# Designing a minibinder for a bacterial acyltransferase

The target is a bacterial acyltransferase, or possibly one domain of it. Its binding site spans several strands and their adjoining loops.

Target sequence: MITPSELISFPGGRLEIGNSVYINRGTTISAFKSVTIGNNCQIGTHCIITDNDLHSAEDHLARPESRPVVIEDDTWLGTRVIVLKGVTIGRGSSIGAGSVVTRSIPRHSIAAGVPARVIRRLETR

The binder is a helical protein of 71 residues.

Starting sequence: GKEIFSEEFFELMEQFEVFLQKRFSPEQAIEIFKVFFEIYKEQAKKSSPKEAEKAESVLARILRRLIKRAQ

Co-folded model of the target and the binder:
Amino acid sequence: MITPSELISFPGGRLEIGNSVYINRGTTISAFKSVTIGNNCQIGTHCIITDNDLHSAEDHLARPESRPVVIEDDTWLGTRVIVLKGVTIGRGSSIGAGSVVTRSIPRHSIAAGVPARVIRRLETR
Amino acid sequence: GKEIFSEEFFELMEQFEVFLQKRFSPEQAIEIFKVFFEIYKEQAKKSSPKEAEKAESVLARILRRLIKRAQ
């Protein structure tokens, strides 16, 4: 179920969303190259998930660089989380509200902050 | 973050309770929520006393429900 949000796939880009994904209102997902959201993920309100640089088109001489974003199965993003290009958020992880995720997060982790840091790893199955 | 304890935040914390119950064991759900409770308690020190009190009350109530269901 996707509430009022913006899901943008540019020409040549791919946006893949798995089963049982809930994307809350106000969230923007931009795929210039590739954004993948796995199964059973829940994305909070007003998140920004992008595989591309967000800065202005003022520098038209430089081609925007894109690196794939992957949000693996069973991941929670709190409200107003920003996920930047090249990030993989590992399976079963939870990201605190207001976080800016600039680096990949291991599976089964709890992370938060600006920039986001791993605060707890949930061991074992 | 001065606006982190908005109505949206509390709506999402209720959703988070359900998400945890569906994906994690009762013990893990409690562990995860406790970690976030401590994170948000620290952030609440930077908010108004009224907002901090509301946030702590709502989060404590959710945590109590998670613990009760694990029994």
């Amino acid at each position: 179920m996707i509430t009022p949000s913006e899901l943008i796939s540019f020409p040549g880009g791919r946006l893949e969303i798995g089963n049982s994904v809930y994307i809350n209102r106000g969230t923007t997902i931009s795929a210039f190259k590739s954004v993948t959201i796995g199964n059973n993920c829940q994305i909070g309100t007003h998140c920004i998930i992008t595989d591309n640089d967000l800065h202005s088109a003022e520098d038209h001489l430089a081609r925007p660089e894109s690196r794939p974003v992957v949000i693996e199965d069973d991941t929670w993003l709190g409200t107003r989380v920003i996920v930047l290009k090249g990030v993989t958020i590992g399976r079963g992880s939870s990201i605190g509200a207001g976080s800016v995720v600039t680096r990949s997060i291991p599976r089964h982790s709890i992370a938060a902050g600006v920039p986001a840091r791993v605060i707890r790893r949930l061991e074992t199955r | 973050g001065k606006e982190i304890f908005s109505e949206e935040f509390f709506e999402l914390m209720e959703q988070f309770e359900v998400f945890l119950q569906k994906r994690f064991s009762p013990e893990q759900a409690i562990e995860i929520f406790k970690v976030f409770f401590e994170i948000y308690k620290e952030q609440a020190k930077k908010s108004s006393p009224k907002e901090a009190e509301k946030a702590e009350s709502v989060l404590a109530r959710i945590l109590r429900r998670l613990i009760k269901r694990a029994q």

The binder's first helix lies across the target's W76, between a basic patch (R25 and R80) and the acidic D74. Its second helix covers the target's S94 to A97, I110 and I119.

Every structure and binding outcome here is a computed prediction, not a measurement. Each candidate mutates the best binder so far, called the reference, and replaces it only if predicted to be better.

## E8->K, F16->Y, R23->W, F36->I

Problem: Binder E8 and R23 form salt bridges with target R80 and D74. Binder F16 rests on target W76 and S94, and F36 on target S94 to G96 and I110. What follows from E8->K, F16->Y, R23->W and F36->I?

Solution: The set is predicted to destabilize the complex greatly, leaving no reliable binding mode. Losing both salt bridges and placing lysine near an arginine are plausible causes, though no mutation can be singled out.

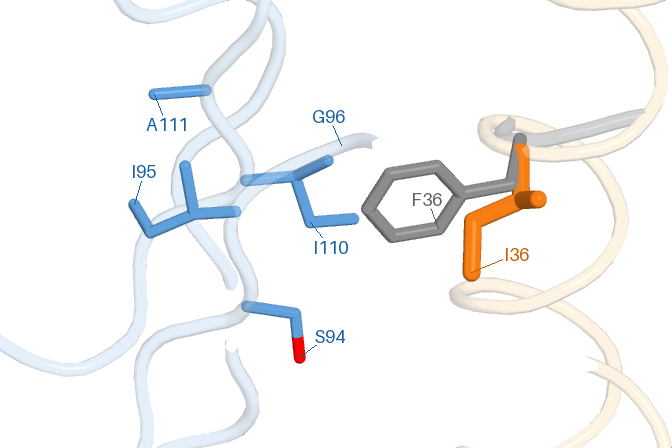
F36->I overlaid on the reference pose near target S94, G96 and I110, with the old side chain gray, the new one orange and target residues blue. These views use one predicted model apiece and draw its polar contacts as dashes; the description keeps to bonds found in a majority of the models.

## E8->N, M13->Y, R23->E, V35->L

Problem: Besides their salt bridges, binder E8 and R23 hydrogen-bond to target H46 and the N40 backbone. Binder M13 grazes target W76, and V35 meets target I110 and R120. How do E8->N, M13->Y, R23->E and V35->L fare?

Solution: Together they are predicted to be highly deleterious, and the binder's placement becomes uncertain. Asparagine has no charge to offer target R80, and glutamate may repel target D74.

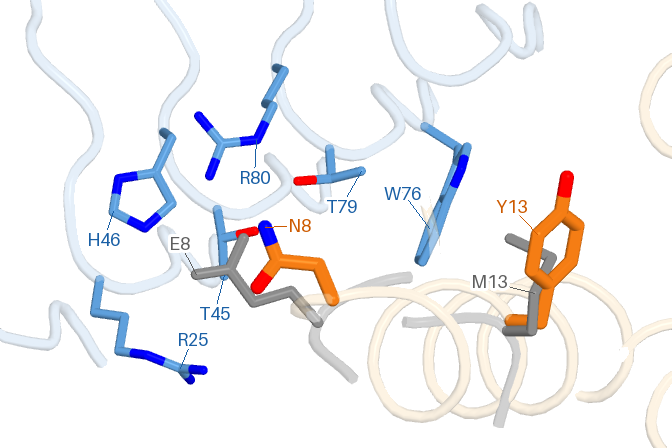
E8->N and M13->Y overlaid on the reference pose near target H46, W76 and R80.

## I39->V

Problem: Binder I39, in the second helix, sits against target I119. What does I39->V do?

Solution: It is predicted to be neutral, so isoleucine stays. Valine, one carbon shorter, only brushes target A112 and I119, suggesting that close packing here adds little.

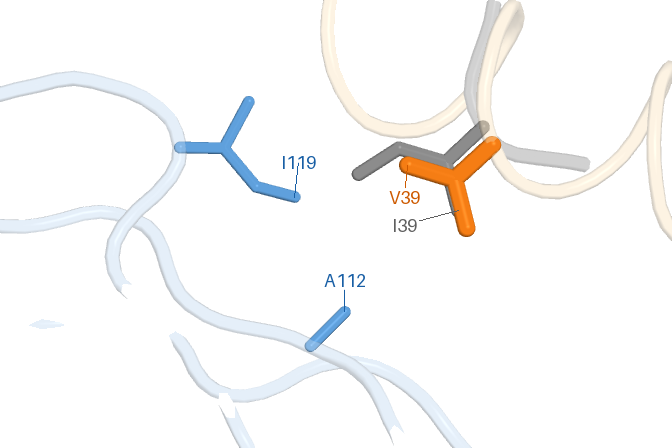
I39->V beside target A112 and I119.

## E8->R, E11->L, L12->F, F24->Q

Problem: Binder E8 and E11 pair with target R80 and R25. Binder L12 lies against target G44, W76 and T79, while F24 skims target G92 and L122. What is the effect of E8->R, E11->L, L12->F and F24->Q?

Solution: A large destabilization is predicted, with no dependable model of the complex. Both acids facing the basic patch disappear, and phenylalanine may crowd the target backbone. Either could contribute.

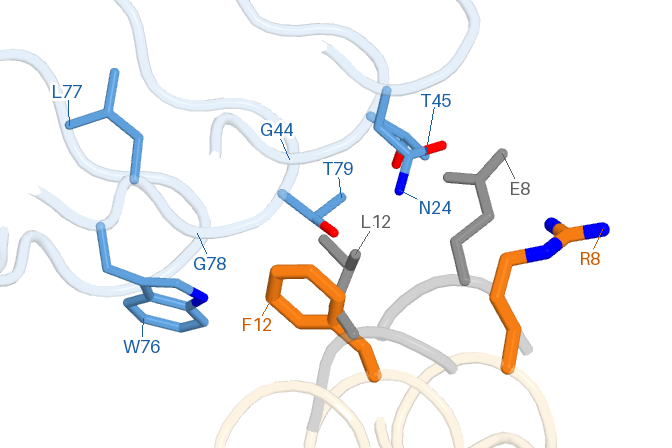
L12->F and E8->R with target G44, T45, W76 and T79.

## R23->M

Problem: Binder R23, at the end of the first helix, contacts target N40 and D74. How does R23->M fare alone?

Solution: This single mutation is predicted to be severely deleterious, and no convincing pose remains. Methionine is long but cannot form the salt bridge or backbone hydrogen bond, so the starting design probably depends on polar contact here.

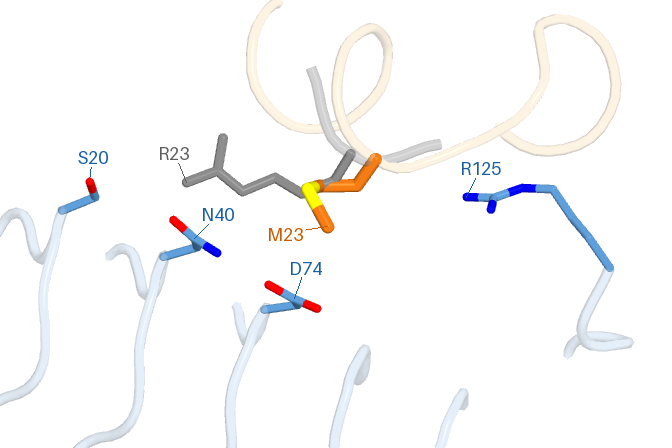
R23->M near target N40 and D74.

## F19->S, R23->S, Y40->W

Problem: Binder F19 covers target Q42 and D74 to W76, R23 pairs with target D74, and Y40 hydrogen-bonds to the target's A97 backbone. What comes of F19->S, R23->S and Y40->W?

Solution: The trio is predicted to destabilize the complex sharply, with no trustworthy placement. The serines give up bulk and charge, and tryptophan lacks tyrosine's hydroxyl, so the damage may be shared.

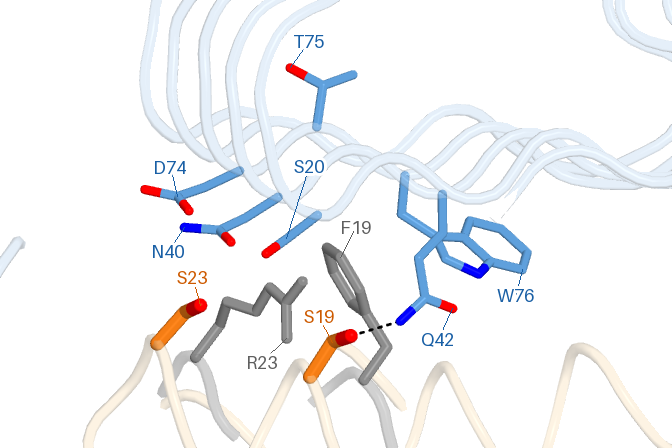
F19->S and R23->S near target Q42, D74 and W76.

## E8->R, F16->V, I32->L, I39->L

Problem: Binder E8 pairs with target R80, and F16 leans on target W76 and S94. Binder I32 meets target I110 and L122, and I39 meets target I119. What happens with E8->R, F16->V, I32->L and I39->L?

Solution: This candidate is predicted to be strongly deleterious, and its position on the target is unresolved. Charge reversal at the basic patch and less cover for target W76 seem likelier causes than the conservative leucines.

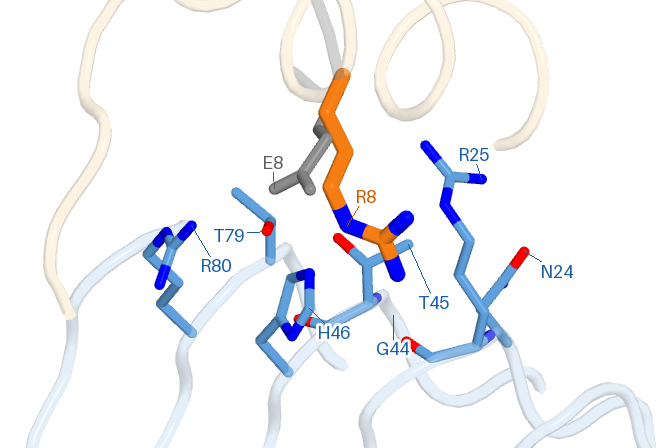
E8->R overlaid on the reference pose near target R25, H46 and R80.

## E8->P

Problem: Binder E8, early in the first helix, engages target T45, H46 and R80. What does E8->P do by itself?

Solution: It is predicted to destabilize the complex substantially. Proline keeps only a faint contact with target T45. Binder F9, Q15 and F16 also lose packing against target A97, W76 and S94, respectively. Beyond removing the charge, proline may distort the helix.

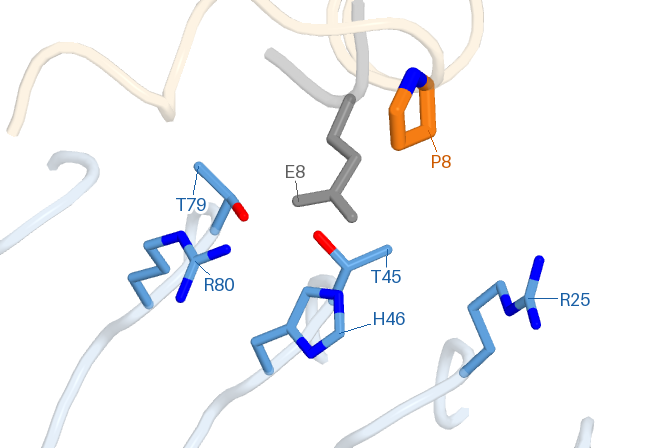
E8->P near target T45, H46 and R80.

## F24->N

Problem: Binder F24, in the loop between the first two helices, makes glancing contact with target G92 and L122. What is the result of F24->N?

Solution: The mutation is predicted to be beneficial, and this candidate becomes the reference. Asparagine has no lasting target contact, but binder F9 gains packing against target T79, and I39 against target A112. A residue well suited to turns may let the helices settle better.

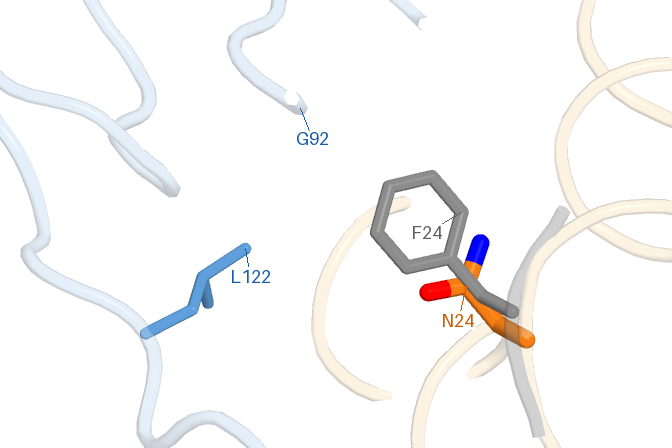
F24->N near target G92 and L122.

## V35->M

Problem: In the reference, binder V35 nestles among target I110, I119 and R120. What does V35->M do there?

Solution: Methionine is predicted to be highly deleterious, yielding no credible pose. The space probably suits only a compact side chain, which also fits the earlier candidate containing V35->L.

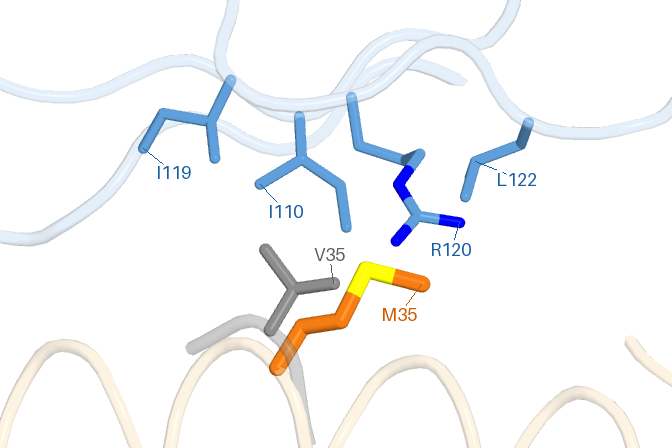
V35->M among target I110, I119 and R120.

## M13->Q, Q15->G, F19->I

Problem: Binder M13, Q15 and F19 all touch target W76, M13 only lightly. Binder Q15 also hydrogen-bonds to target Q42, and F19 lies against target Q42 and T75. How do M13->Q, Q15->G and F19->I fare?

Solution: They are predicted to destabilize the complex severely, and no reliable arrangement emerges. Thinner packing around target W76 may be responsible, as may glycine's tendency to loosen helices.

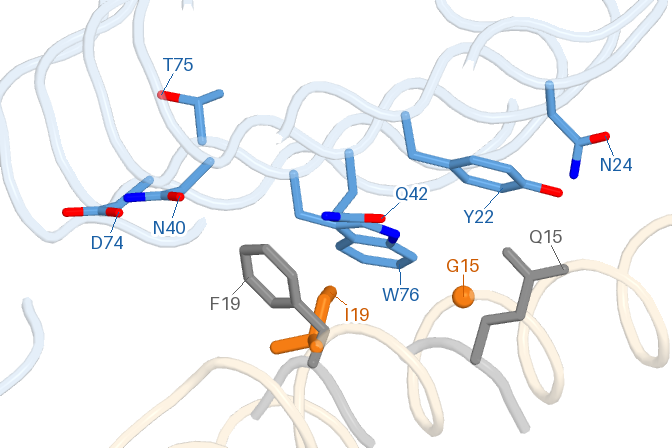
F19->I and Q15->G near target Q42, T75 and W76.

## E8->D, L12->E, F36->L

Problem: Binder E8 now pairs with both target R25 and R80. Binder L12 contacts target G44, T45, W76 and T79, while F36 covers target S94 to G96 and I110. What follows from E8->D, L12->E and F36->L?

Solution: The combination is predicted to be neutral and is not carried forward. Binder D8 keeps the salt bridge to target R25 only. Binder E12 hydrogen-bonds to target N24, T45 and the T45 and T79 backbones, while L36 reaches only target I110. The polar gains may offset the losses.

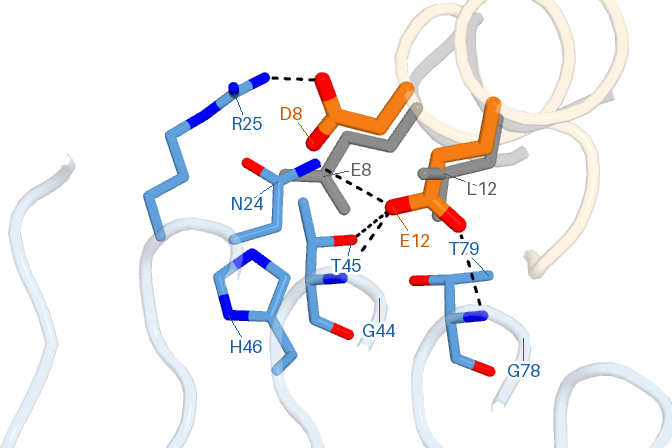
L12->E and E8->D with target N24, R25, T45 and T79.

## I4->G, F16->L, R23->K

Problem: Binder I4 grazes target A97, F16 rests on target W76 and S94, and R23 pairs with target D74. What do I4->G, F16->L and R23->K produce?

Solution: The prediction is strongly deleterious, with no well-defined complex. Keeping a positive charge at binder position 23 is not enough in this combination. Lysine's different geometry or the loss of the aromatic ring could matter.

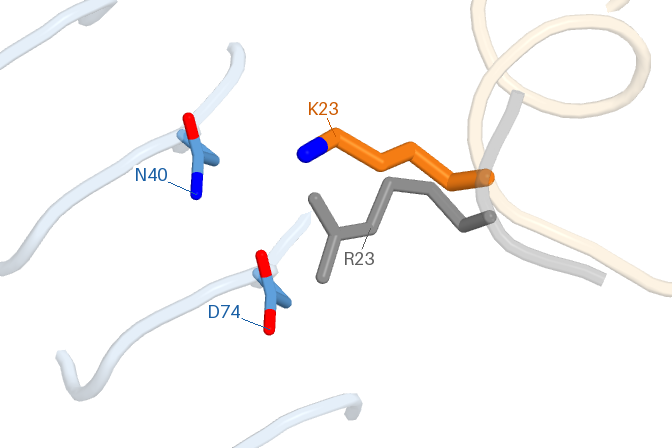
R23->K near target N40 and D74.

## I4->L, E8->D, K54->R

Problem: Binder I4 lightly touches target A97, and E8 engages target R25, T45, H46 and R80. Binder K54, in the third helix, has no regular target contact. What about I4->L, E8->D and K54->R?

Solution: These are predicted to stabilize the complex, and all three enter the reference. Binder L4 settles against target A97, and the backbones of binder E3 and L4 hydrogen-bond to target R80. Binder D8 gives up R80 but keeps its other partners, while R54 stays off the target. A better anchored N-terminal loop may explain the gain, though no mutation is isolated.

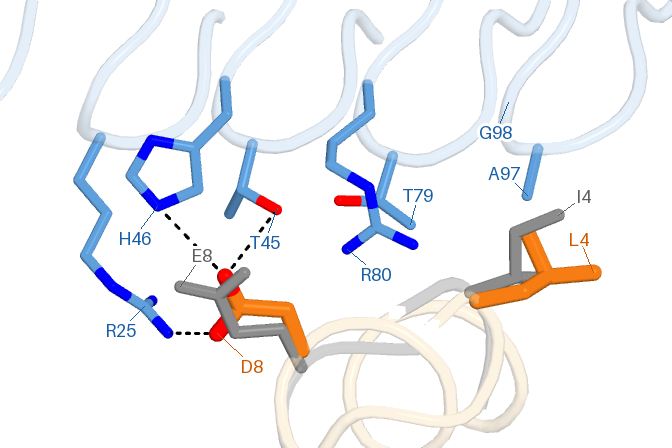
E8->D and I4->L near target R25, H46, R80 and A97.

## N24->R

Problem: Binder N24 makes no persistent contact with the target. What changes with N24->R?

Solution: The effect is predicted to be neutral, so the reference stands. Arginine hydrogen-bonds to the backbones of target D74 and G92, and binder M13 gains packing on target W76. However, binder E3, Q15 and F19 lose contacts with target R80, W76 and T75, respectively, which may cancel the benefit.

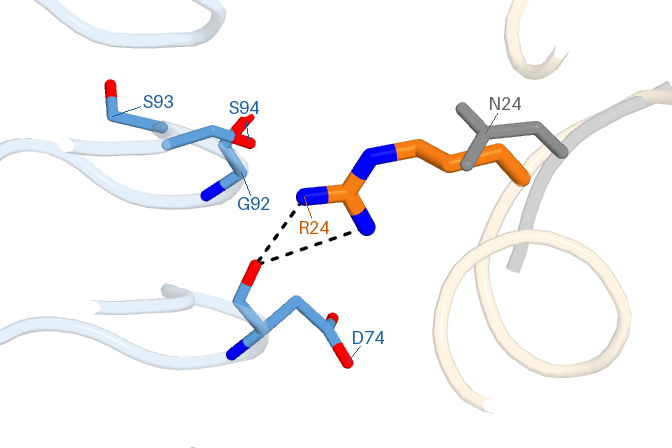
N24->R near target D74 and G92.

## L12->E, N24->R, I30->V, E51->I

Problem: Binder L12 lies against target G44 and W76, while binder N24, I30 and E51 lack steady partners on the target. How do L12->E, N24->R, I30->V and E51->I fare?

Solution: The set is predicted to be beneficial and becomes the reference. Binder E12 hydrogen-bonds to the backbones of target T45 and T79, and R24 to those of target D74 and G92. Binder V30 and I51 remain off the target. A few contacts elsewhere disappear, and binder K2 comes close to the like-charged target R80. Bonding to backbone at both ends of the first helix may outweigh these costs, but the credit belongs to the whole set.

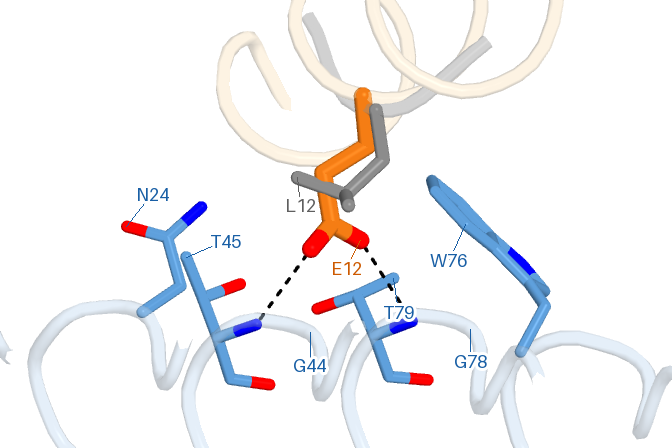
L12->E beside target G44, T45 and T79.

## R23->N

Problem: Binder R23 still contacts target N40 and forms a salt bridge with target D74. What does R23->N do in this reference?

Solution: It is predicted to be neutral, and arginine is retained. Asparagine only brushes both partners. Binder E12 shifts toward target W76 and G78, losing its G44 contact and T45 backbone bond. The contrast with R23->M may reflect asparagine's polarity or support from binder R24, but the different backgrounds leave this open.

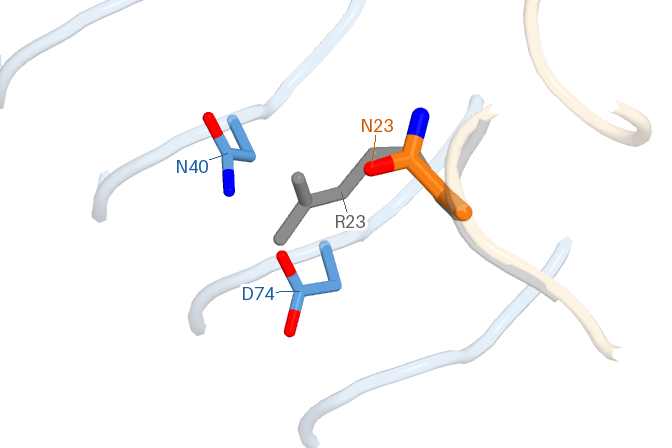
R23->N near target N40 and D74.

## What this target wants from a binder

The best design carries I4->L, E8->D, L12->E, F24->R, I30->V, E51->I and K54->R. It is predicted to bind far better than the start, with a confidently modelled interface.

Final sequence: GKELFSEDFFEEMEQFEVFLQKRRSPEQAVEIFKVFFEIYKEQAKKSSPKIAERAESVLARILRRLIKRAQ

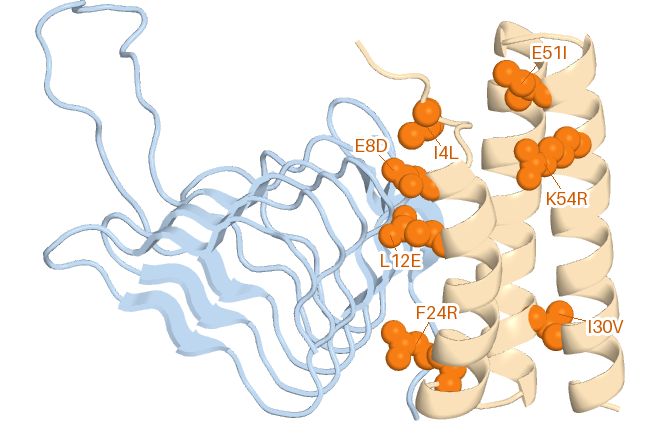
The final complex, with the target pale blue, the binder pale orange and side chains that differ from the start as orange spheres.

The predictions favor acids at binder positions 8 and 11, facing the target's basic patch. Binder E12 and R24 add hydrogen bonds to target backbone, although they are predicted to help only within a combination. The same holds for binder L4 against target A97. Position 23 appears to need a polar side chain, either arginine or, in the later background, asparagine.

The modelled core keeps binder F16 and F19 on target W76, with Q15 bonding to target N24 and Q42. Along the second helix, binder I32, a compact V35 and F36 cover target I110. Binder Y40 bonds to the target's A97 backbone and E31 pairs with target R120, while position 39 accepts isoleucine or valine.

The predictions argue most directly against proline at binder position 8 and methionine at 23 or 35. Evidence from combined mutations also discourages positive charge at 8 and smaller side chains at 16 and 19.